Interviewer: What surface of the target does this binder cover?

Designer: A helix and the loop that follows it, on a YCII-related domain-containing protein from the Terrabacteria group. The helix presents aromatic side chains and a glutamate, while the loop mixes aliphatic and acidic residues with glycine. Every structure and binding effect here is computed rather than measured.

Interviewer: The target sequence is MAKYAFLFIDDGVDYQGAPTPEQQKVYADIFKWFETNGGRIVDGGAELQPTRTATTIRHPNGKATVMDGPFIEAKESVGGYTIFELPDREAAIALAKTWPGHAVEVRSLVEQRDDQNVPADLARR

The starting binder, a 90-residue minibinder, is SEEEEEVEEEIERVARSMSSKTLQKFLRFVLRMMARLFGLGVLNDIIEAFAGNEPIPREELLRLARRAARALPLEFKRKFLRMARSFARR

Predicted complex (target, then binder):
Amino acid sequence: MAKYAFLFIDDGVDYQGAPTPEQQKVYADIFKWFETNGGRIVDGGAELQPTRTATTIRHPNGKATVMDGPFIEAKESVGGYTIFELPDREAAIALAKTWPGHAVEVRSLVEQRDDQNVPADLARR
Amino acid sequence: SEEEEEVEEEIERVARSMSSKTLQKFLRFVLRMMARLFGLGVLNDIIEAFAGNEPIPREELLRLARRAARALPLEFKRKFLRMARSFARR
Repeated sequence: MAKYAFLFIDDGVDYQGAPTPEQQKVYADIFKWFETNGGRIVDGGAELQPTRTATTIRHPNGKATVMDGPFIEAKESVGGYTIFELPDREAAIALAKTWPGHAVEVRSLVEQRDDQNVPADLARR
Repeated sequence: SEEEEEVEEEIERVARSMSSKTLQKFLRFVLRMMARLFGLGVLNDIIEAFAGNEPIPREELLRLARRAARALPLEFKRKFLRMARSFARR
């Protein structure tokens, strides 16, 4: 078992107003997808506001610079994420292939070792 | 209606079958998703209870689940129930 971030990718189209019938179908399919796979979710994550609301801060030579907009100019962008627990990478890819939205990037989480084995007698020193 | 009450009661039964940890994750995730995907702004006040990362007491979680179930139109109560069953199978 390992944890995988599913980074849901928007197509860069600004959908104004009420959703079209096609968008409604995609939204219903997305909800069904989460319904089917809800038992594998460790962290439901969040949905992000559009990249036009982003601010990027960089630290060249230790000095902060502030820019409106996302860190990279791209048509596609991450619009949200969810963390799944799955047996392996092949299971994660298989699940991702069923995603009904525009795209998804799958990345394993860095597994942090919580047990730094410091013996109790050593920790006291 | 009588059908709405039956679905609401089933939602509560499934919610009670979840651990507190699973129930809180379920509510936080599903209510936000439903509000956003389906334009269900009626859920926004309930969603605010999940803004922090602190554990919510179990009785409060069950009360929030009941509030959400009652606030939803019937077709969305059914969607909520199906999602709850999926989370409860963990």

How do they meet?

Designer: The binder's second and fifth helices lie across the target's Phe31 and Phe34, and its Phe29 extends to the target's Ile41 and Gly44. Binder Arg36 and Arg82 form salt bridges with target Glu47 and Glu35, respectively. Each candidate mutates the best binder so far, which we call the baseline.

Interviewer: Would you expect Met34 to Lys, Lys79 to Glu and Phe87 to Ile, together, to help the binder engage?

Designer: No, they should hinder it severely. In the baseline, Met34 in helix two and Lys79 in helix five touch the target's Phe31, while Phe87 covers target Gly38 and Ile41. The candidate has no reliable docked arrangement. New charges beside an aromatic ring may be costly, but no single mutation can be blamed.

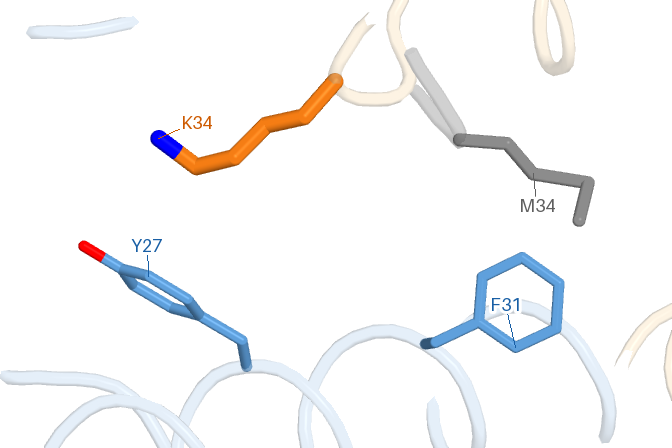
Met34 to Lys, overlaid on the baseline pose near target Tyr27 and Phe31, with the old side chain gray, the new one orange and target residues blue. The close-ups each come from a single predicted structure, whose polar contacts are dashed; the text follows the consensus of the predictions, so the two can differ.

Interviewer: If Phe38 to Tyr were the only difference, would binding stay the same?

Designer: No, it is predicted to decrease. This helix-two phenylalanine touches the target's Ala28 and Phe31, and tyrosine keeps only Phe31. The added hydroxyl probably suits that nonpolar spot poorly.

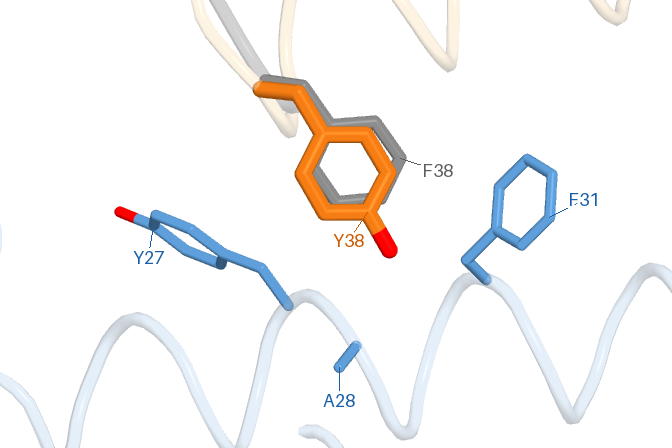
Phe38 to Tyr, with target Tyr27, Ala28 and Phe31.

Interviewer: Judge Lys25 to Ile. Does binding drop?

Designer: No, predicted binding climbs. Lysine, in helix two, only grazes the target's Val42, whereas isoleucine rests against it. A branched hydrocarbon is plausibly a better partner for valine than a flexible, charged chain. This candidate becomes the baseline.

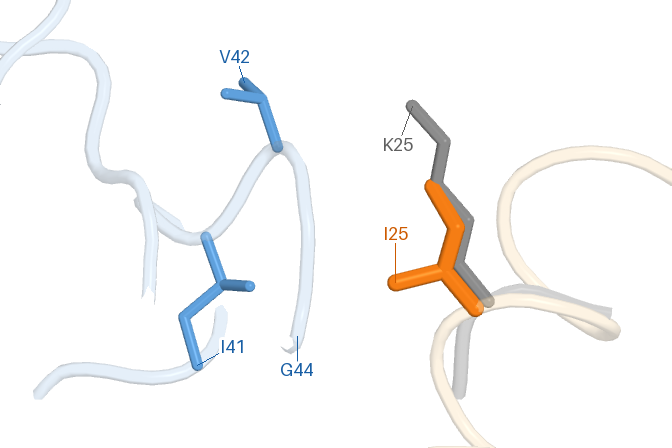
Lys25 to Ile, with target Ile41, Val42 and Gly44.

Interviewer: After Phe87 to Tyr, how well does the binder bind?

Designer: Probably far less well. The helix-five ring still meets the target's Gly38 but loses Ile41. I infer that the hydroxyl is hard to accommodate there and shifts the ring away from its nonpolar partner. Phe87 stays.

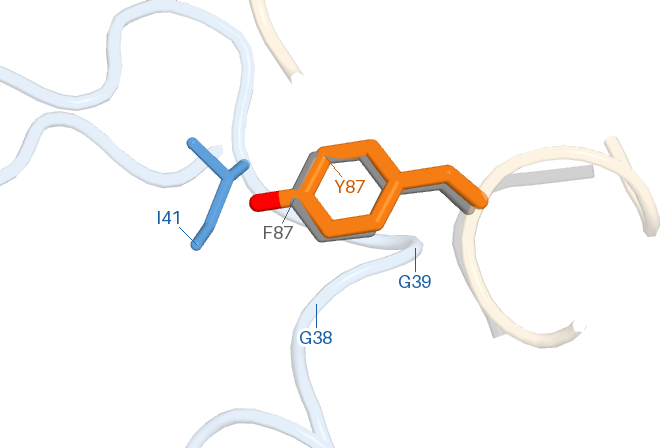
Phe87 to Tyr, with target Gly38, Gly39 and Ile41.

Interviewer: Is combining Met33 to Phe, Leu37 to Ile and Arg90 to Gln a gain or a loss?

Designer: Seemingly a wash, by the prediction. In helix two, Phe33 adds the target's Ile30 to methionine's partners, Phe31 and Phe34, while Ile37 keeps target Tyr27 but loses Phe31. At the binder's tail, Gln90 retains arginine's hydrogen bond to the backbone of target Gly39 but not the one to Ile41. Gains and losses may cancel, and the baseline stands.

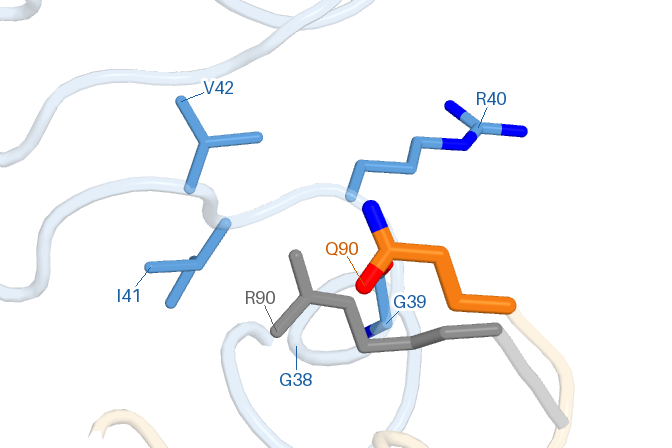
Arg90 to Gln, with the target stretch from Gly38 to Val42.

Interviewer: Any binding benefit from Met33 to Leu?

Designer: Yes, a predicted benefit. Leucine touches the same target rings, Phe31 and Phe34, and the binder's nearby Val30 now reaches Phe31 too. Leucine favors helices and is less flexible than methionine, so it may fit those rings at a smaller cost in freedom. It is carried forward.

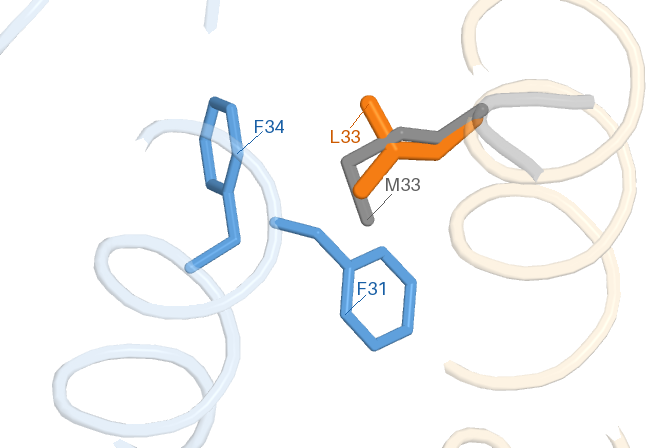
Met33 to Leu, with target Phe31 and Phe34.

Interviewer: Should Glu2 to Met, Glu3 to Ser and Leu31 to Pro help engagement?

Designer: No, modelled engagement seems unaffected. The first two sit in helix one and the third in helix two, and none holds a steady target contact before or after. Elsewhere, binder Ile25 settles against target Val42, while binder Val30 leaves target Phe31. Proline usually strains a helix, though no net penalty shows here. The baseline is unchanged.

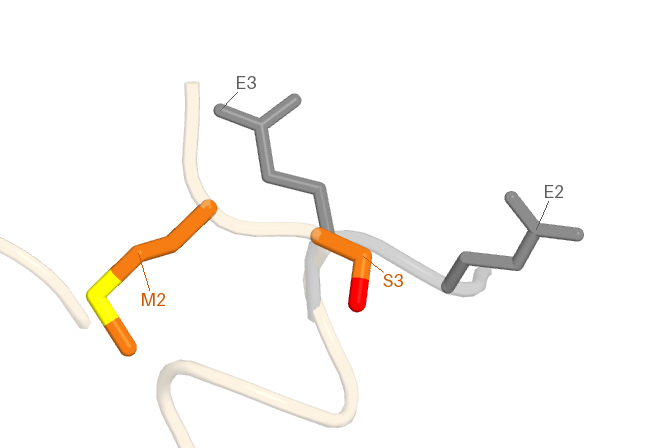
Glu2 to Met and Glu3 to Ser, with the old binder overlaid on the new pose and no target residue near enough to draw.

Interviewer: With Leu37 to Val, Phe38 to Lys and Met83 to Phe, would binding remain the same?

Designer: No, it is expected to fall sharply. The shorter Val37 keeps the target's Phe31 but gives up Tyr27 and Ile30. Lys38 loses phenylalanine's hold on target Phe31, and binder Val30 and Lys79 also leave that ring. Phe83, in helix five, retains methionine's contacts with target Phe31, Phe34 and Glu35. Thinner nonpolar cover is a likely cause, though the mutations can't be separated.

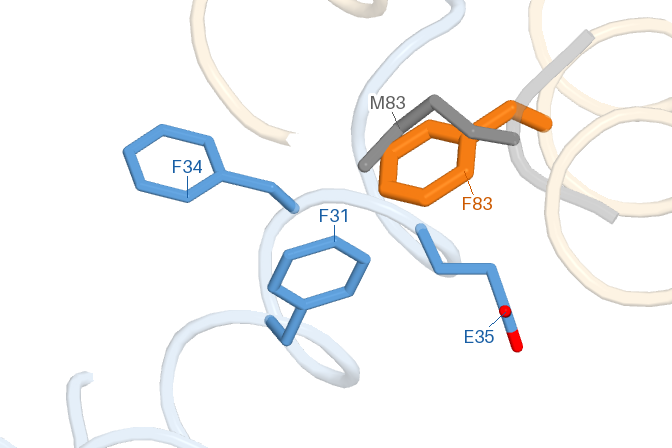
Met83 to Phe, with target Phe31, Phe34 and Glu35.

Interviewer: Does binding drop with Ala35 to Lys?

Designer: No, it holds steady in the model. Although position 35 lies in helix two among interface residues, neither side chain has a lasting target contact, so the charge presumably finds no partner. Alanine stays.

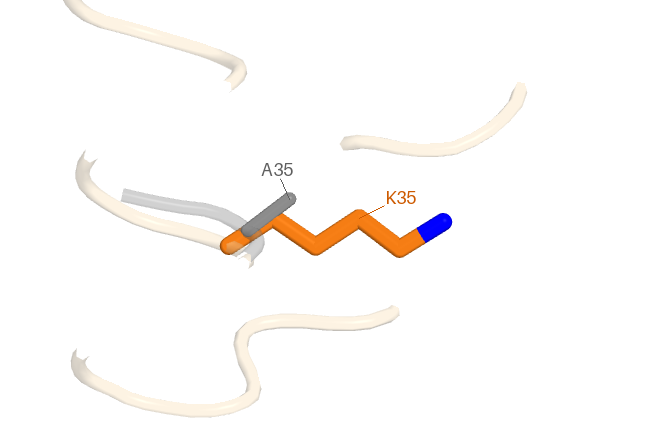
Ala35 to Lys, with no target residue near enough to draw.

Interviewer: How well does it bind after Leu37 to Ile, Met83 to Glu and Ser86 to Asn?

Designer: Probably much worse, and the model cannot place the binder with any certainty. In the baseline, Leu37 touches target Tyr27, Ile30 and Phe31, Met83 lies against the target's phenylalanines and Glu35, and Ser86 in helix five hydrogen-bonds to the backbone of target Glu35, Gly38 and Gly39. Ile37 is tolerated in an earlier combination, so I suspect the other two, especially an acid placed beside the target's Glu35.

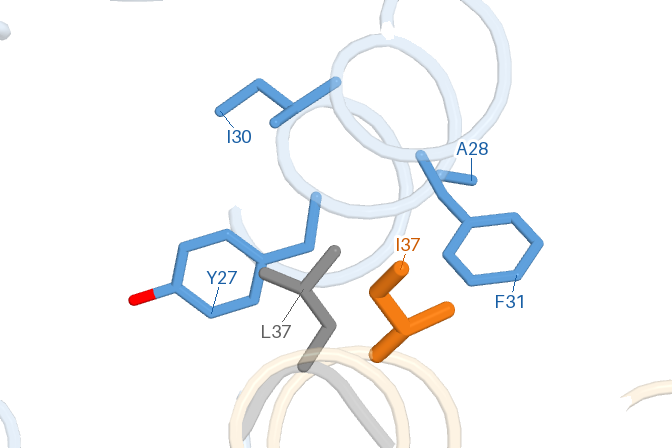
Leu37 to Ile, with target Tyr27, Ala28, Ile30 and Phe31.

Interviewer: Is Phe76 to Tyr a gain or a loss?

Designer: Neither, it seems, for predicted binding. This helix-five position makes no steady target contact with either ring, which may be why a hydroxyl matters less here than at binder positions 38 and 87. It isn't kept.

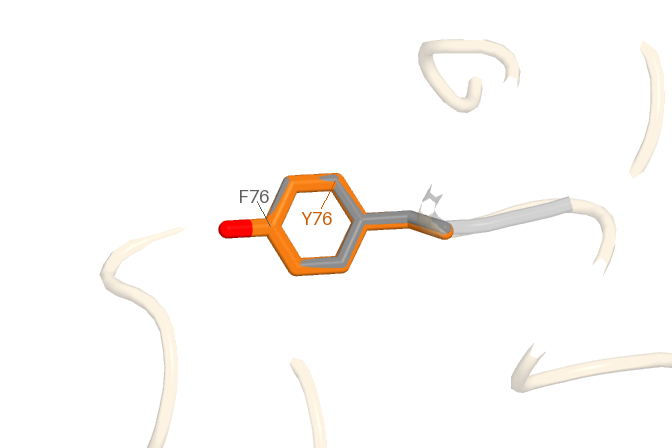
Phe76 to Tyr, with no target residue near enough to draw.

Interviewer: Any benefit from Leu33 to Val, Lys79 to Ile and Ser86 to Arg?

Designer: None. They are a large predicted liability, leaving no dependable model of the complex. Valine has less reach than the leucine touching target Phe31 and Phe34, and isoleucine replaces a long lysine lying along Phe31. Arginine may be too bulky where serine bonds to the target's backbone. Any of these could contribute.

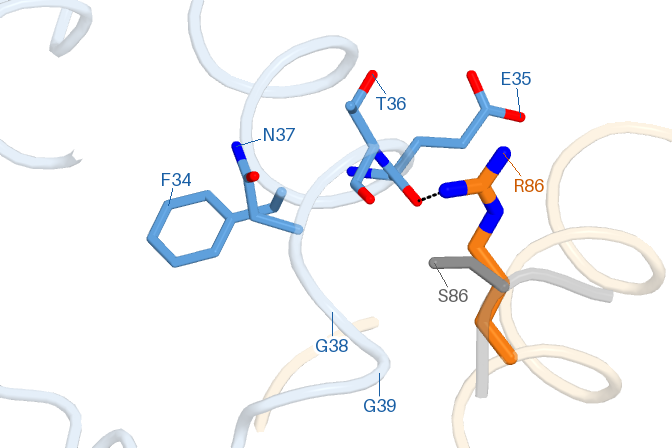
Ser86 to Arg, with the target stretch from Phe34 to Gly39.

Interviewer: Would you expect Ile11 to Thr, Ile25 to Leu and Arg78 to Leu to help?

Designer: Yes, they should help. In this baseline's model, Ile25 only brushes target Ile41 and Val42, whereas Leu25 nestles against both and Asp43. Position 11 in helix one and position 78 in helix five have no steady target contact either way. Binder Arg90 gains a hydrogen bond to the backbone of target Gly38, while binder Val30 loses target Phe31. Leucine's shape may fit the loop better, but no candidate isolates it. All three mutations enter the baseline.

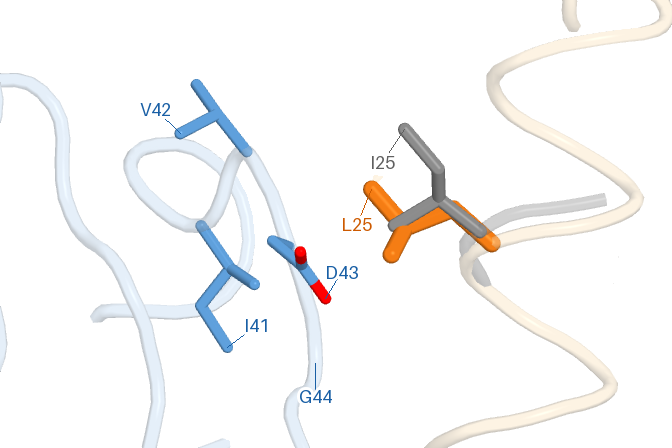
Ile25 to Leu, with target Ile41, Val42, Asp43 and Gly44.

Interviewer: If only Leu37 to Phe changed, would binding remain the same?

Designer: Yes, it is predicted to stay about level. Both side chains touch target Tyr27, Ile30 and Phe31, so the larger ring finds no new partner. Binder Ser86 gains a backbone-to-backbone hydrogen bond with target Gly39, while binder Arg90 loses its bond to Gly38. Leucine stays.

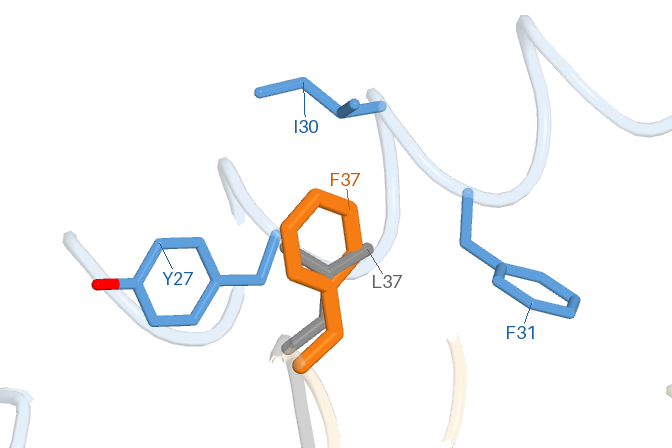
Leu37 to Phe, with target Tyr27, Ile30 and Phe31.

Interviewer: Judge Ala35 to Lys on this newer baseline. Does binding drop?

Designer: No, the prediction again holds steady. Neither residue engages the target consistently, so the baseline keeps alanine.

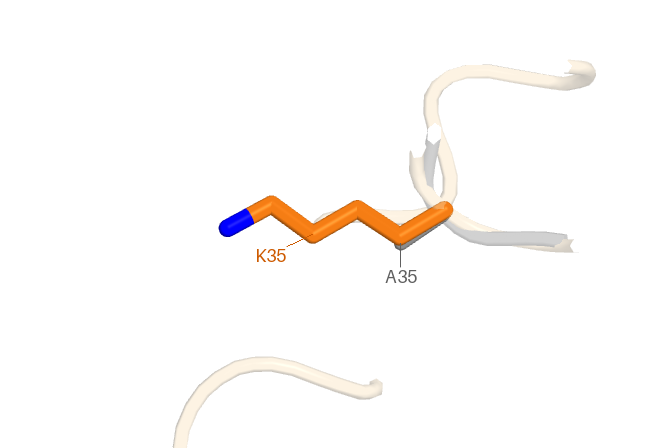
Ala35 to Lys on the newer baseline, with no target residue near enough to draw.

Interviewer: And after Glu2 to Met alone?

Designer: It probably binds about as well as before. This end of helix one has no steady target contact whether acidic or nonpolar, and the mutation is not adopted.

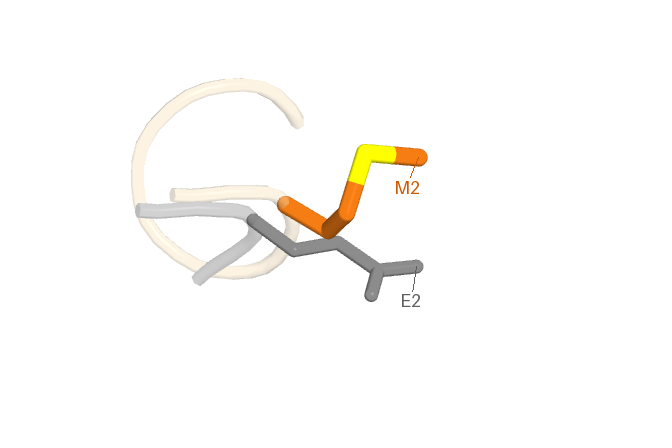
Glu2 to Met, with no target residue near enough to draw.

Interviewer: Is Met83 to His a gain or a loss?

Designer: Seemingly a heavy loss, with no credible bound position predicted. Methionine spans the target's Phe31, Phe34 and Glu35. Histidine is more polar and rigid, and probably cannot follow that surface as a flexible, nonpolar chain does.

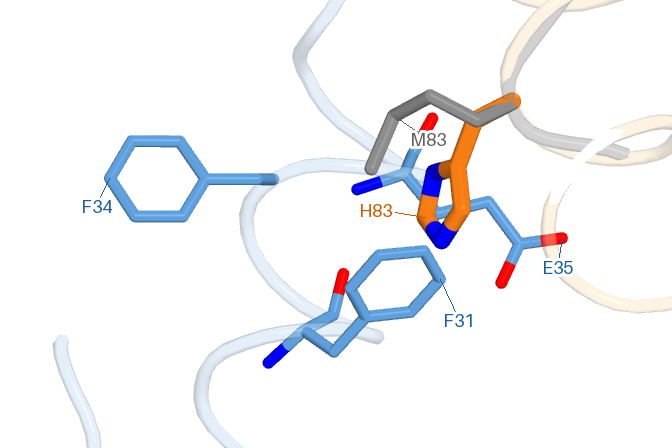
Met83 to His, overlaid on the baseline pose with target Phe31, Phe34 and Glu35.

Interviewer: Any benefit from Arg90 to Trp?

Designer: None, it is a predicted liability. Arginine hydrogen-bonds to the backbone of target Gly38, Gly39 and Ile41. Tryptophan leans against target Gly39 and Arg40 but makes none of those bonds, and binder Ser86 loses its bond to Gly38. This stretch appears to prefer hydrogen-bond donors over bulk, consistent with glutamine keeping a bond in the earlier, neutral combination.

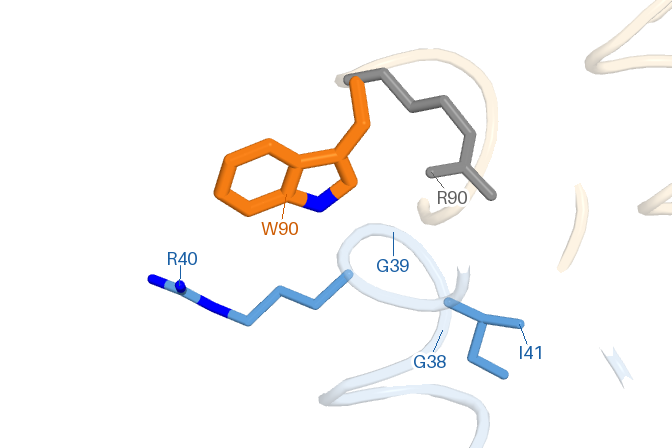
Arg90 to Trp, with target Gly38, Gly39, Arg40 and Ile41.

Interviewer: Would Met83 to Trp help the binder engage?

Designer: No, it should hinder engagement greatly, and the docking becomes uncertain. Tryptophan is largely nonpolar, so greasiness alone seems insufficient to replace methionine against target Phe31, Phe34 and Glu35. Shape and flexibility probably matter too, since every candidate with a ring here fares far worse, though phenylalanine comes with other mutations.

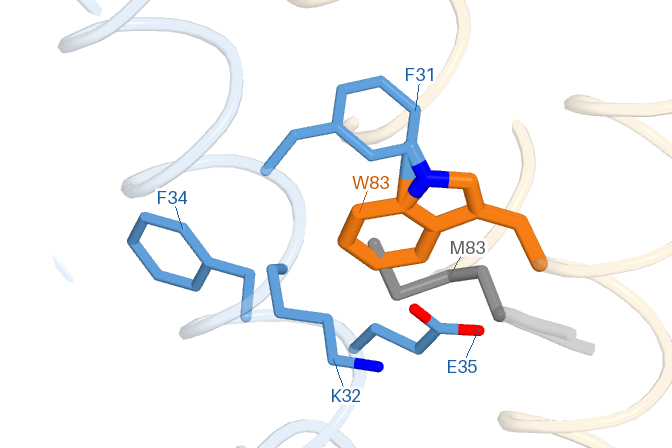
Met83 to Trp, with target Phe31, Lys32, Phe34 and Glu35.

Interviewer: Which design comes out best overall?

Designer: The baseline carrying Thr11, Leu25, Leu33 and Leu78. It is predicted to bind far better than the start, with a confidently modelled interface. Its sequence is SEEEEEVEEETERVARSMSSKTLQLFLRFVLRLMARLFGLGVLNDIIEAFAGNEPIPREELLRLARRAARALPLEFKLKFLRMARSFARR

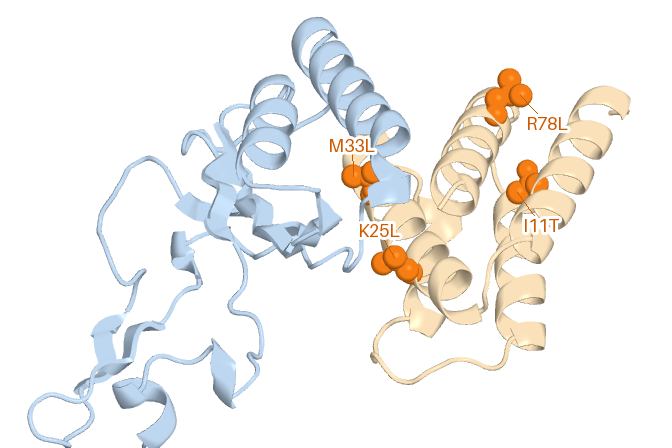
The whole final complex, with the target pale blue, the binder pale orange and side chains that differ from the start as orange spheres.

Interviewer: So what does this target want from a binder?

Designer: The predictions favor close nonpolar cover around the target's Phe31 and Phe34. The binder supplies it with Phe29, Leu33, Met34, Phe38 and a flexible Met83, plus leucine or phenylalanine at 37. For the target's Ile41 and Val42 loop, they favor an aliphatic residue at binder position 25, leucine in the best design, and an unmodified phenyl ring at 87.

The target backbone at the helix's end suits hydrogen-bond donors, a small Ser86 and a long Arg90. Binder Arg36 and Arg82 pair with target Glu47 and Glu35, though no candidate tests them.

The predictions argue against tyrosine at binder positions 38 and 87, rings at 83 and tryptophan at 90. With less certainty, because those mutations come in groups, they also discourage new charges or shortened side chains around the target's Phe31, and anything larger than serine at binder position 86.